# Refining a minibinder against a Bifidobacterium NUDIX hydrolase

The target is a NUDIX hydrolase from Bifidobacterium, possibly a single domain of it: MIRRSSIIAINDGNRYLLYHDVNWDCDFFPNHTTAATEPENVRLLAEYLSNGFDIPQDDFTLTRIGSESHDKYSTEHHETRHYEYTLYKANIKRMPDAWKTDRFHVDSKDCVWMTTDRMLADPVIRERNSDVIGMVRDRL

The starting design is a minibinder of 68 residues: VSSIREWAAGRNLSPKMRELARRLERLLDPPSEDTDARIAELKRFMSARENEFAEDAIEAYRRIRRRR

Here is the predicted structure of the unmutated complex.
Amino acid sequence: MIRRSSIIAINDGNRYLLYHDVNWDCDFFPNHTTAATEPENVRLLAEYLSNGFDIPQDDFTLTRIGSESHDKYSTEHHETRHYEYTLYKANIKRMPDAWKTDRFHVDSKDCVWMTTDRMLADPVIRERNSDVIGMVRDRL
Amino acid sequence: VSSIREWAAGRNLSPKMRELARRLERLLDPPSEDTDARIAELKRFMSARENEFAEDAIEAYRRIRRRR
Repeated sequence: MIRRSSIIAINDGNRYLLYHDVNWDCDFFPNHTTAATEPENVRLLAEYLSNGFDIPQDDFTLTRIGSESHDKYSTEHHETRHYEYTLYKANIKRMPDAWKTDRFHVDSKDCVWMTTDRMLADPVIRERNSDVIGMVRDRL
Repeated sequence: VSSIREWAAGRNLSPKMRELARRLERLLDPPSEDTDARIAELKRFMSARENEFAEDAIEAYRRIRRRR
């Protein structure tokens, strides 16, 4: 079984937007399960980003960058899980005023702008995100 | 393990995820013609990580039901 996940990279200069997920006690790139077709996936990603991070859909576009496969061992389930990550870049036409600070709170999420160097320096973020961080650094 | 809530017990879940677990249990017991559609609607705004949790919970529940 392949678990397909779409990742949204949103940058402001050399920093990327992450949100803190209290269930995993870790910062992540915005992410959503990849839909069966690309048109449906783009539509659902736009809705997810707009509703979850409070940015009107007219204020950004999404560009598909590429996909990578990765295998990860799940300690909780005692099995290797197979993932396919598809990277999207959000091209922000108009940034919400609330996002124009280093840290902000939106839709019950604590968000932070962070360079990939800072992400890799944090062992918690690195452990859970090293493959996504690598993909972002290599392709963007 | 006899319910989705019991499966979820001991996990450090946010209020949002606890509510998701409750909603999944209500939709699966008893199931109806529109159970799959309502589950899909819940997943529409979840992260991929939250969606994976939901799929694992549904699988756990279905294993419980097979033993009955």

The site on the target combines strand residues, including Arg3, Phe28, Asn31 to Thr33, Arg81 and Tyr83, with loops bearing Asn23, Trp24 and His77 and a helix bearing Glu47 and Asn51. The binder meets it mainly through helix 4 and the residues just before it, with further contacts from the region where helix 2 begins. All structures and binding effects described here are computed and would need to be confirmed by experiment. Each round modifies the baseline, the best design so far, and is judged against it.

## Round 1: L13Q/S47N/E52L

The L13Q/S47N/E52L variant is predicted to bind far worse than the starting design. Originally, binder Leu13 grazes target Asn23, Ser47 rests against target Asn31, and Glu52 forms salt bridges with target Arg3 and Arg81 and a hydrogen bond with Tyr83. Leucine can supply none of these polar bonds, a plausible cause, but the variant cannot be placed reliably on the target.

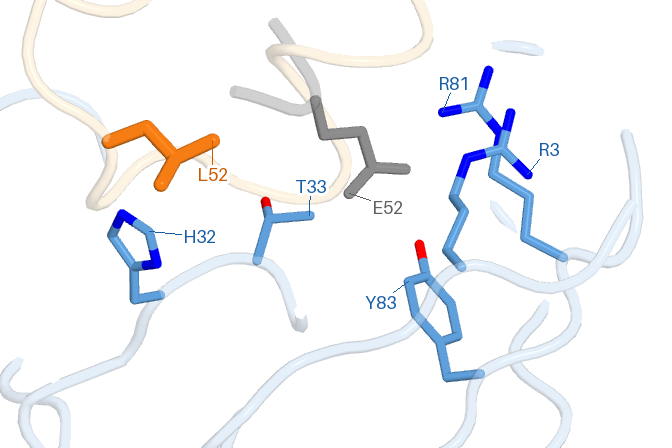
E52L, overlaid on the earlier pose, with the old side chain gray, the new one orange, and target residues including Arg3, Arg81 and Tyr83 blue. Only one of the repeated predictions is pictured each time, with dashes for its possible hydrogen bonds; the text counts only contacts that most of the models share.

## Round 2: N12P/F53V

With N12P/F53V, the modelled interface improves. In binder helix 4, Phe53 has no stable partner, whereas Val53 packs against target Trp24, which also gains contacts with binder Arg49 and Glu52. Loop residue Pro12 remains peripheral, while binder Ser14 gains target Val22 and binder Phe45 loses target Asn51. The smaller valine may let the helix settle against the tryptophan, or proline may steady the loop. Both substitutions enter the baseline.

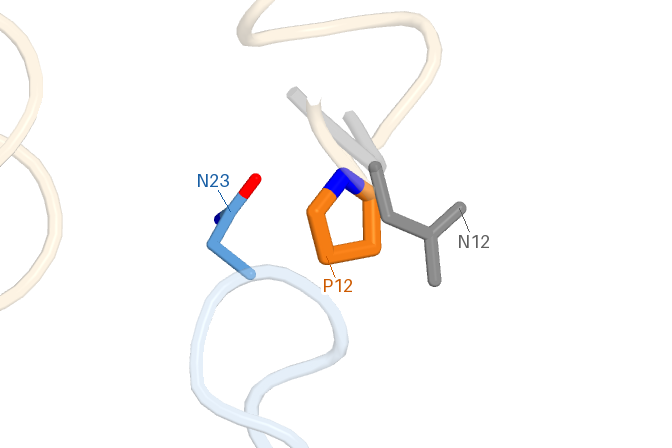
N12P beside target Asn23.

## Round 3: R49M/E52P

R49M/E52P is predicted to be strongly deleterious. In the baseline, binder Arg49 lies against target Trp24 and Phe28 and hydrogen-bonds to the backbone of target Arg128. Methionine lacks that donor group, while proline removes the binder's Glu52 carboxylate and probably distorts helix 4. Either could explain why no dependable complex emerges.

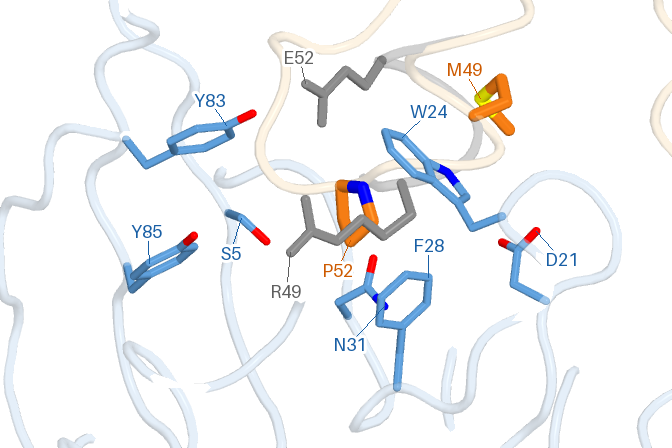
R49M/E52P superimposed on the earlier pose, near target Trp24, Phe28 and Tyr83.

## Round 4: R49E/D56E

The R49E/D56E pair scores far below the baseline. The first substitution reverses the charge beside the target's aromatic rings. The second lengthens binder Asp56, which hydrogen-bonds to target His77 and pairs with target Arg81. Even a conservative extension can misalign polar bonds, but the variant's position is too uncertain to show whether this happens.

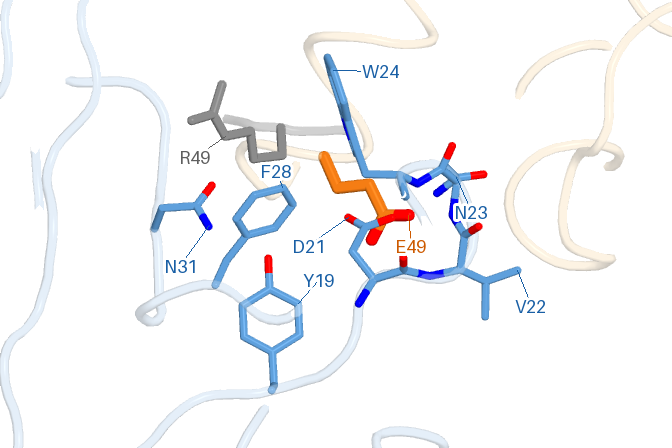
R49E laid onto the earlier pose, with target Asp21, Trp24 and Phe28.

## Round 5: P12Y/S14N/E50W

The modelled interface deteriorates sharply with P12Y/S14N/E50W. Binder Ser14 normally hydrogen-bonds to target Asn23, and enlarging it together with Pro12 may disturb that loop. Replacing binder Glu50 removes a negative charge close to target Asp21, although tryptophan may be too bulky there. No trustworthy binding mode is available to test either idea.

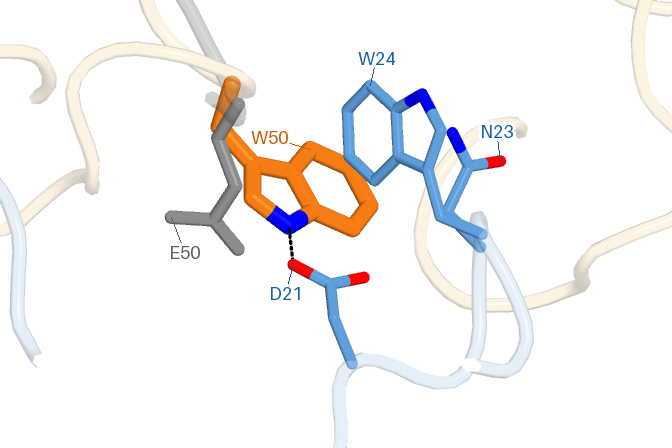
E50W with target Asp21, Asn23 and Trp24.

## Round 6: S14T/R49Y/E52T

S14T/R49Y/E52T is predicted to bind much worse. All three binder positions make hydrogen bonds in the baseline, and the variant finds no convincing placement. Thr14 retains a hydroxyl, but Tyr49 exchanges a flexible cation for a rigid ring, and the short, neutral Thr52 cannot form a salt bridge with target Arg81.

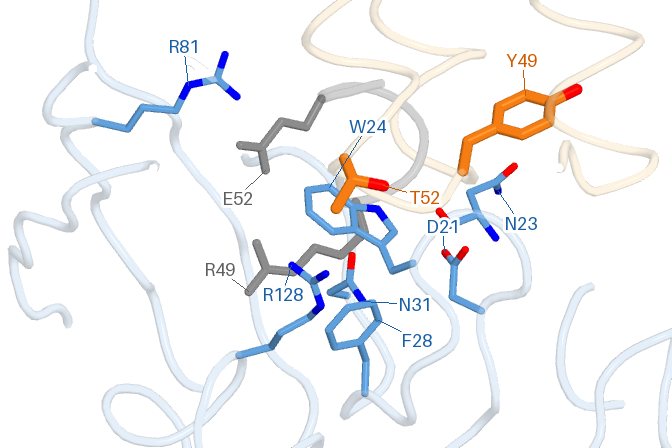
R49Y/E52T overlaid on the earlier pose, among target Trp24, Phe28, Arg81 and Arg128.

## Round 7: R44M/E52Q

R44M/E52Q scores far below the baseline. Binder Met44, in helix 3, preserves the backbone hydrogen bond to target His32. Binder Gln52 still touches target Trp24 but loses Arg3, Arg81 and Tyr83, and binder Asp56 also loses its bridge to target Arg81. Because glutamine is nearly the same shape as glutamate, the pattern suggests that charge helps organize this cluster, although R44M may contribute.

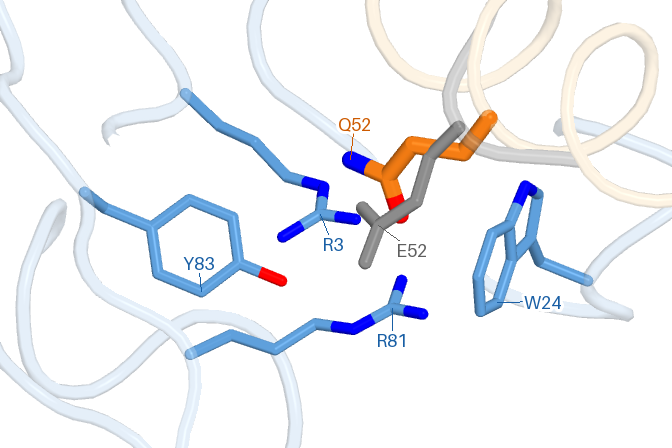
E52Q with target Arg3, Trp24, Arg81 and Tyr83.

## Round 8: A48R/N51Q/E52G

The combination A48R/N51Q/E52G is predicted to be highly deleterious. Binder Ala48 nestles against target Ser5, Asn31 and His32, where arginine probably lacks room. Glutamine lengthens binder Asn51, a hydrogen-bond partner of target Thr33, and glycine deletes the side chain at position 52. The bound arrangement is left unresolved.

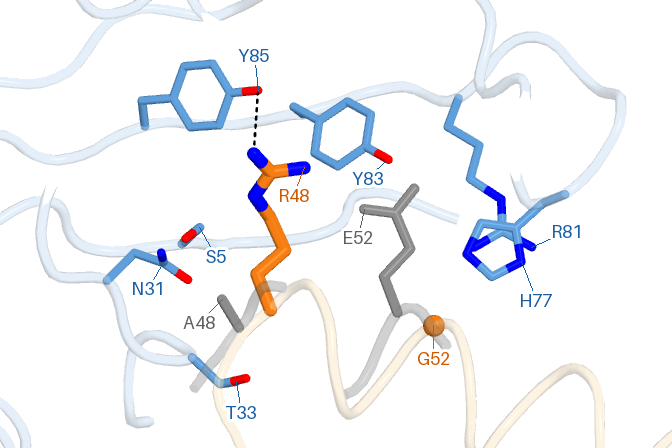
A48R/E52G near target Ser5, Asn31, Arg81 and Tyr83.

## Round 9: M17L/A48S/N51L

With M17L/A48S/N51L, the design is predicted to bind worse. Binder Leu17 maintains the packing against target Asn23, and Ser48 adds hydrogen bonds to target Ser5 and Asn31. However, binder Leu51 trades a hydrogen bond with target Thr33 for simple packing, and binder Ser14 loses target Val22. The new bonds may not repay these losses and the cost of stripping water from a hydroxyl.

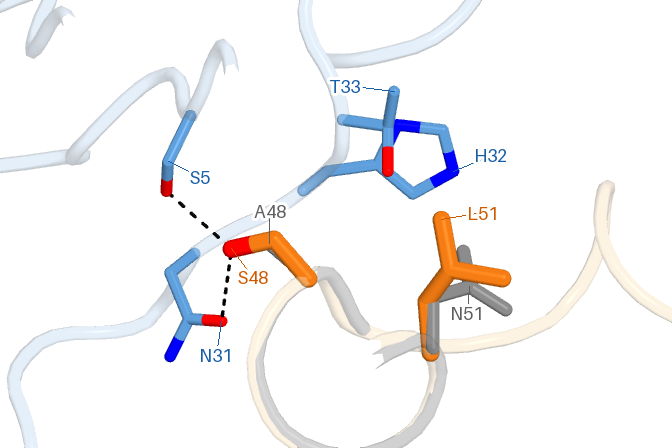
A48S/N51L beside target Ser5, Asn31, His32 and Thr33.

## Round 10: A48V/E50Q/N51Q

Under A48V/E50Q/N51Q, the modelled interface deteriorates severely. Neutralizing binder Glu50 should ease repulsion from target Asp21, yet the variant has no reliable docked position. Branched Val48 may crowd the target strand around Asn31, and the longer Gln51 may miss target Thr33.

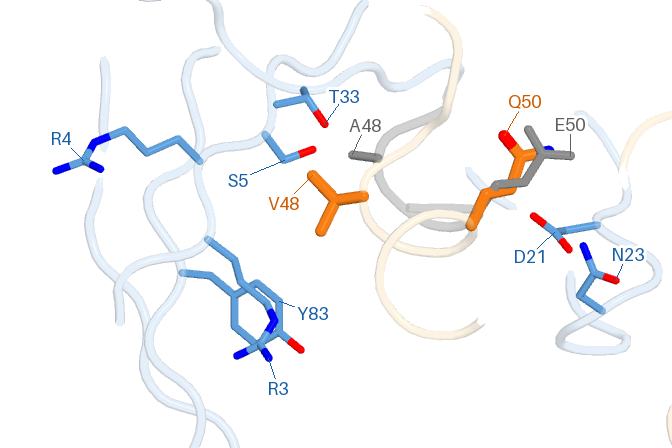
A48V/E50Q with target Ser5, Asp21, Asn23 and Thr33.

## Round 11: L13F/E52P

L13F/E52P is predicted to bind far worse. Binder Leu13 only brushes target Asn23, whereas Glu52 engages target Arg3, Trp24, Arg81 and Tyr83. Proline within helix 4 is therefore the likelier reason that the complex becomes ill defined, though the larger loop residue is not tested separately.

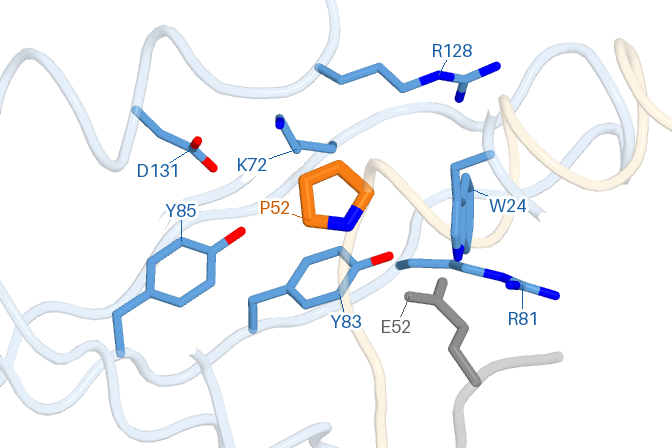
E52P superimposed on the earlier pose, near target Trp24, Arg81 and Tyr83.

## Round 12: R26E/A48S/N51G

R26E/A48S/N51G scores below the baseline. Binder position 26, in helix 2, has no lasting target contact before or after. Ser48 again bonds to target Ser5 and Asn31, but Gly51 loses the bond to target Thr33. Although binder Phe45 regains target Asn51, binder Arg49 and Glu52 each lose a contact with target Trp24, perhaps because glycine loosens their helix.

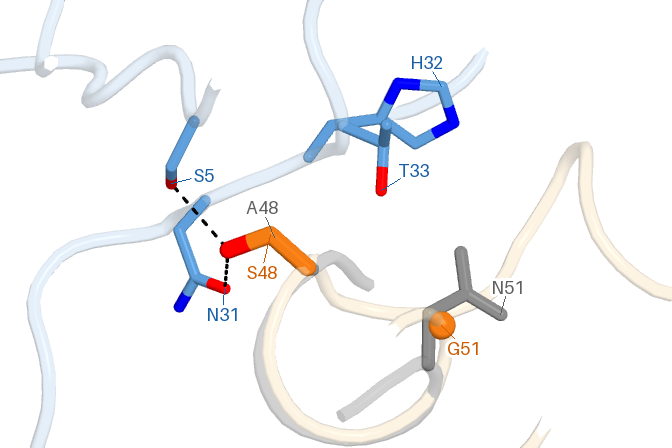
A48S/N51G alongside target Ser5, Asn31, His32 and Thr33.

## Round 13: E52G/V53T

E52G/V53T is predicted to be very deleterious. Both binder residues lie against target Trp24 in the baseline. Glycine removes the carboxylate that pairs with target Arg81, and threonine puts a hydroxyl into a nonpolar contact. These changes, along with a less stable helix, could account for the lack of a credible bound model.

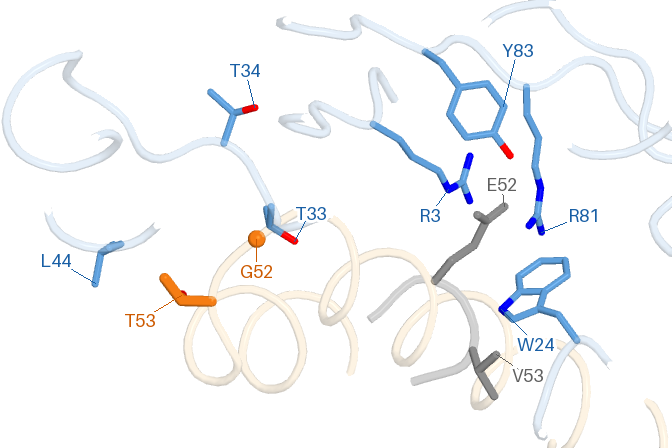
E52G/V53T laid onto the earlier pose, with target Arg3, Trp24, Arg81 and Tyr83.

## Round 14: E52D/D56N

The E52D/D56N variant scores far below the baseline. Both original binder acids form salt bridges with target Arg81. Asp52 keeps its charge but shortens the reach, while Asn56 keeps its size but loses the charge. The binder can no longer be positioned with confidence, suggesting that this patch is sensitive to length, charge or both.

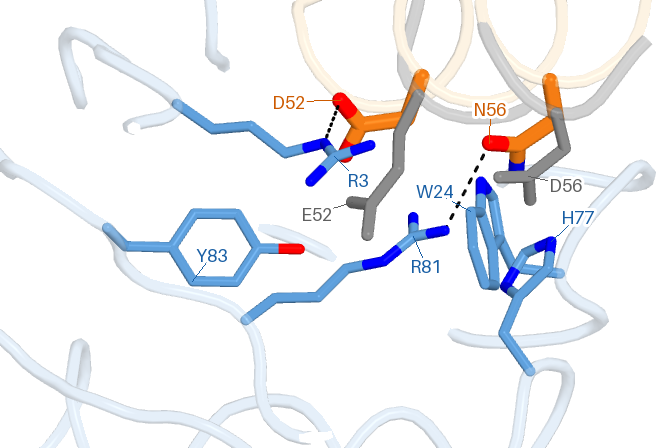
E52D/D56N near target Arg3, His77, Arg81 and Tyr83.

## Round 15: P12F/R44K/E52R

P12F/R44K/E52R is predicted to bind worse. Binder Phe12 stays peripheral, while Arg52 loses the bonds to target Arg81 and Tyr83 and brings positive charge close to target Arg3. Binder Lys44 pairs with target Glu47 and packs against target Leu44, and binder Met46 takes over the backbone bond to target His32. Such compensation may explain why this charge reversal fares less badly than the variants with milder substitutions at position 52.

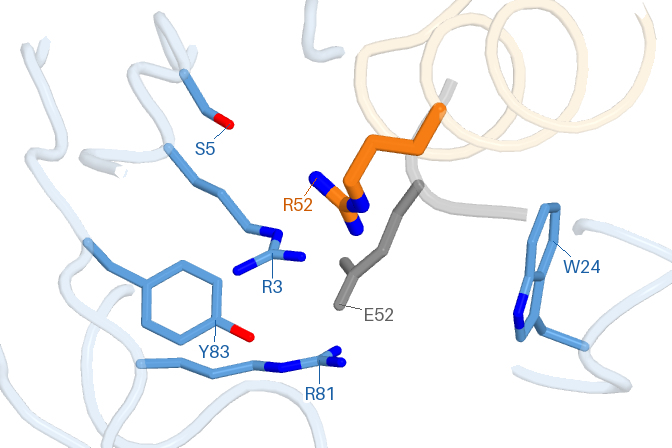
E52R among target Arg3, Trp24, Arg81 and Tyr83.

## Round 16: M17V/R62E/R63E

With M17V/R62E/R63E, the modelled interface improves greatly. Binder Val17, in helix 2, only skims target Asn23, against which methionine packs. Binder Val53 now reaches that asparagine, binder Lys16 gains a salt bridge with target Asp107, and binder Phe45 recovers target Asn51. Binder Glu50 is no longer close to target Asp21, although Ser14 loses target Val22 and Asp56 loses its bridge to target Arg81.

A smaller residue at position 17 may allow the binder to reseat. Positions 62 and 63, in helix 4, have no persistent target partner as arginine or glutamate, so direct contacts do not explain any effect they have. All three substitutions are carried forward, with their individual contributions unknown.

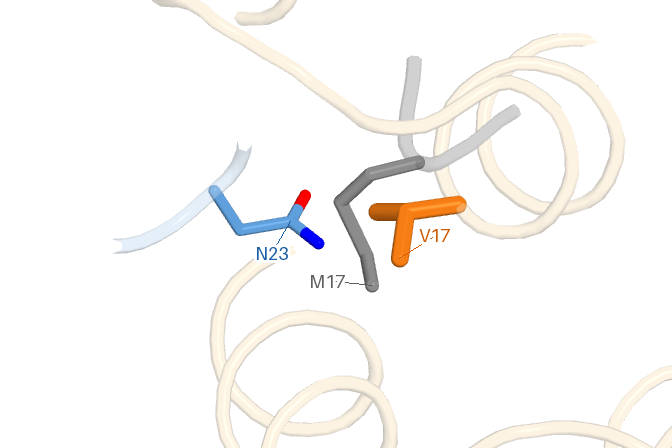
M17V beside target Asn23.

## Round 17: L13V/F45Y/S47M

L13V/F45Y/S47M is predicted to bind far worse than the new baseline. There, binder Leu13 is marginal, but Phe45 lies against target Glu47 and Asn51, and Ser47 hydrogen-bonds to target Tyr19 while touching Asn31 and Tyr48. Methionine removes the serine hydroxyl, and both it and tyrosine may crowd the loop. The variant's uncertain placement leaves the cause open.

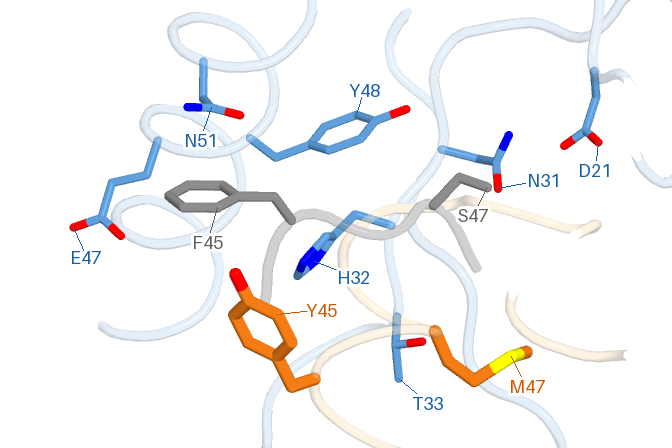
F45Y/S47M overlaid on the earlier pose, near target Asn31, Glu47, Tyr48 and Asn51.

## The final design and what the target favors

The best design comes from round 16, carries N12P/M17V/F53V/R62E/R63E, and is predicted to bind far better than the start, with a confidently modelled interface: VSSIREWAAGRPLSPKVRELARRLERLLDPPSEDTDARIAELKRFMSARENEVAEDAIEAYEEIRRRR

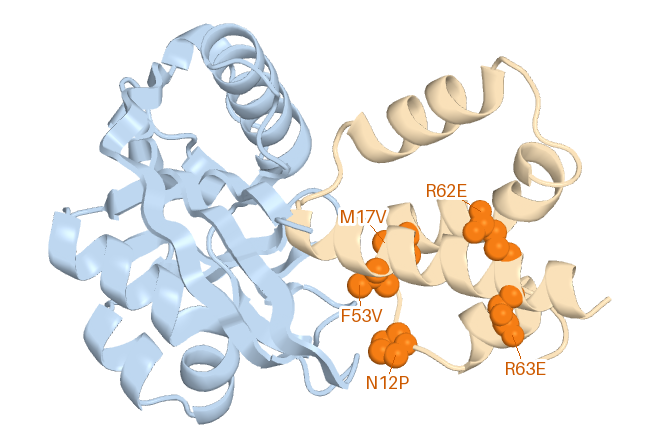
The final complex, with the target pale blue, the binder pale orange and side chains that differ from the start as orange spheres.

The predictions favor an interface centered on binder helix 4. Glutamate at position 52 has the charge and reach to engage target Arg3, Arg81 and Tyr83, and every variant replacing it scores lower, though always with other substitutions present. Arginine at 49 and valine at 53 supply packing against target Trp24. Small side chains, serine at 47 and alanine at 48, suit the close approach to target Asn31, while aspartate at 56 hydrogen-bonds to target His77. Asparagine at binder position 51 is preferred in all the combinations tried.

Around this core, the models favor binder Ser14 bonding to target Asn23, Lys16 pairing with target Asp107, and Arg44 and Phe45 meeting the target helix at Glu47. Binder Pro12, Val17, Val53, Glu62 and Glu63 are supported only as members of their groups. The predictions argue against combinations that add bulk at 47 or 48, put proline or glycine in helix 4, or replace the charged side chains at 49 and 52.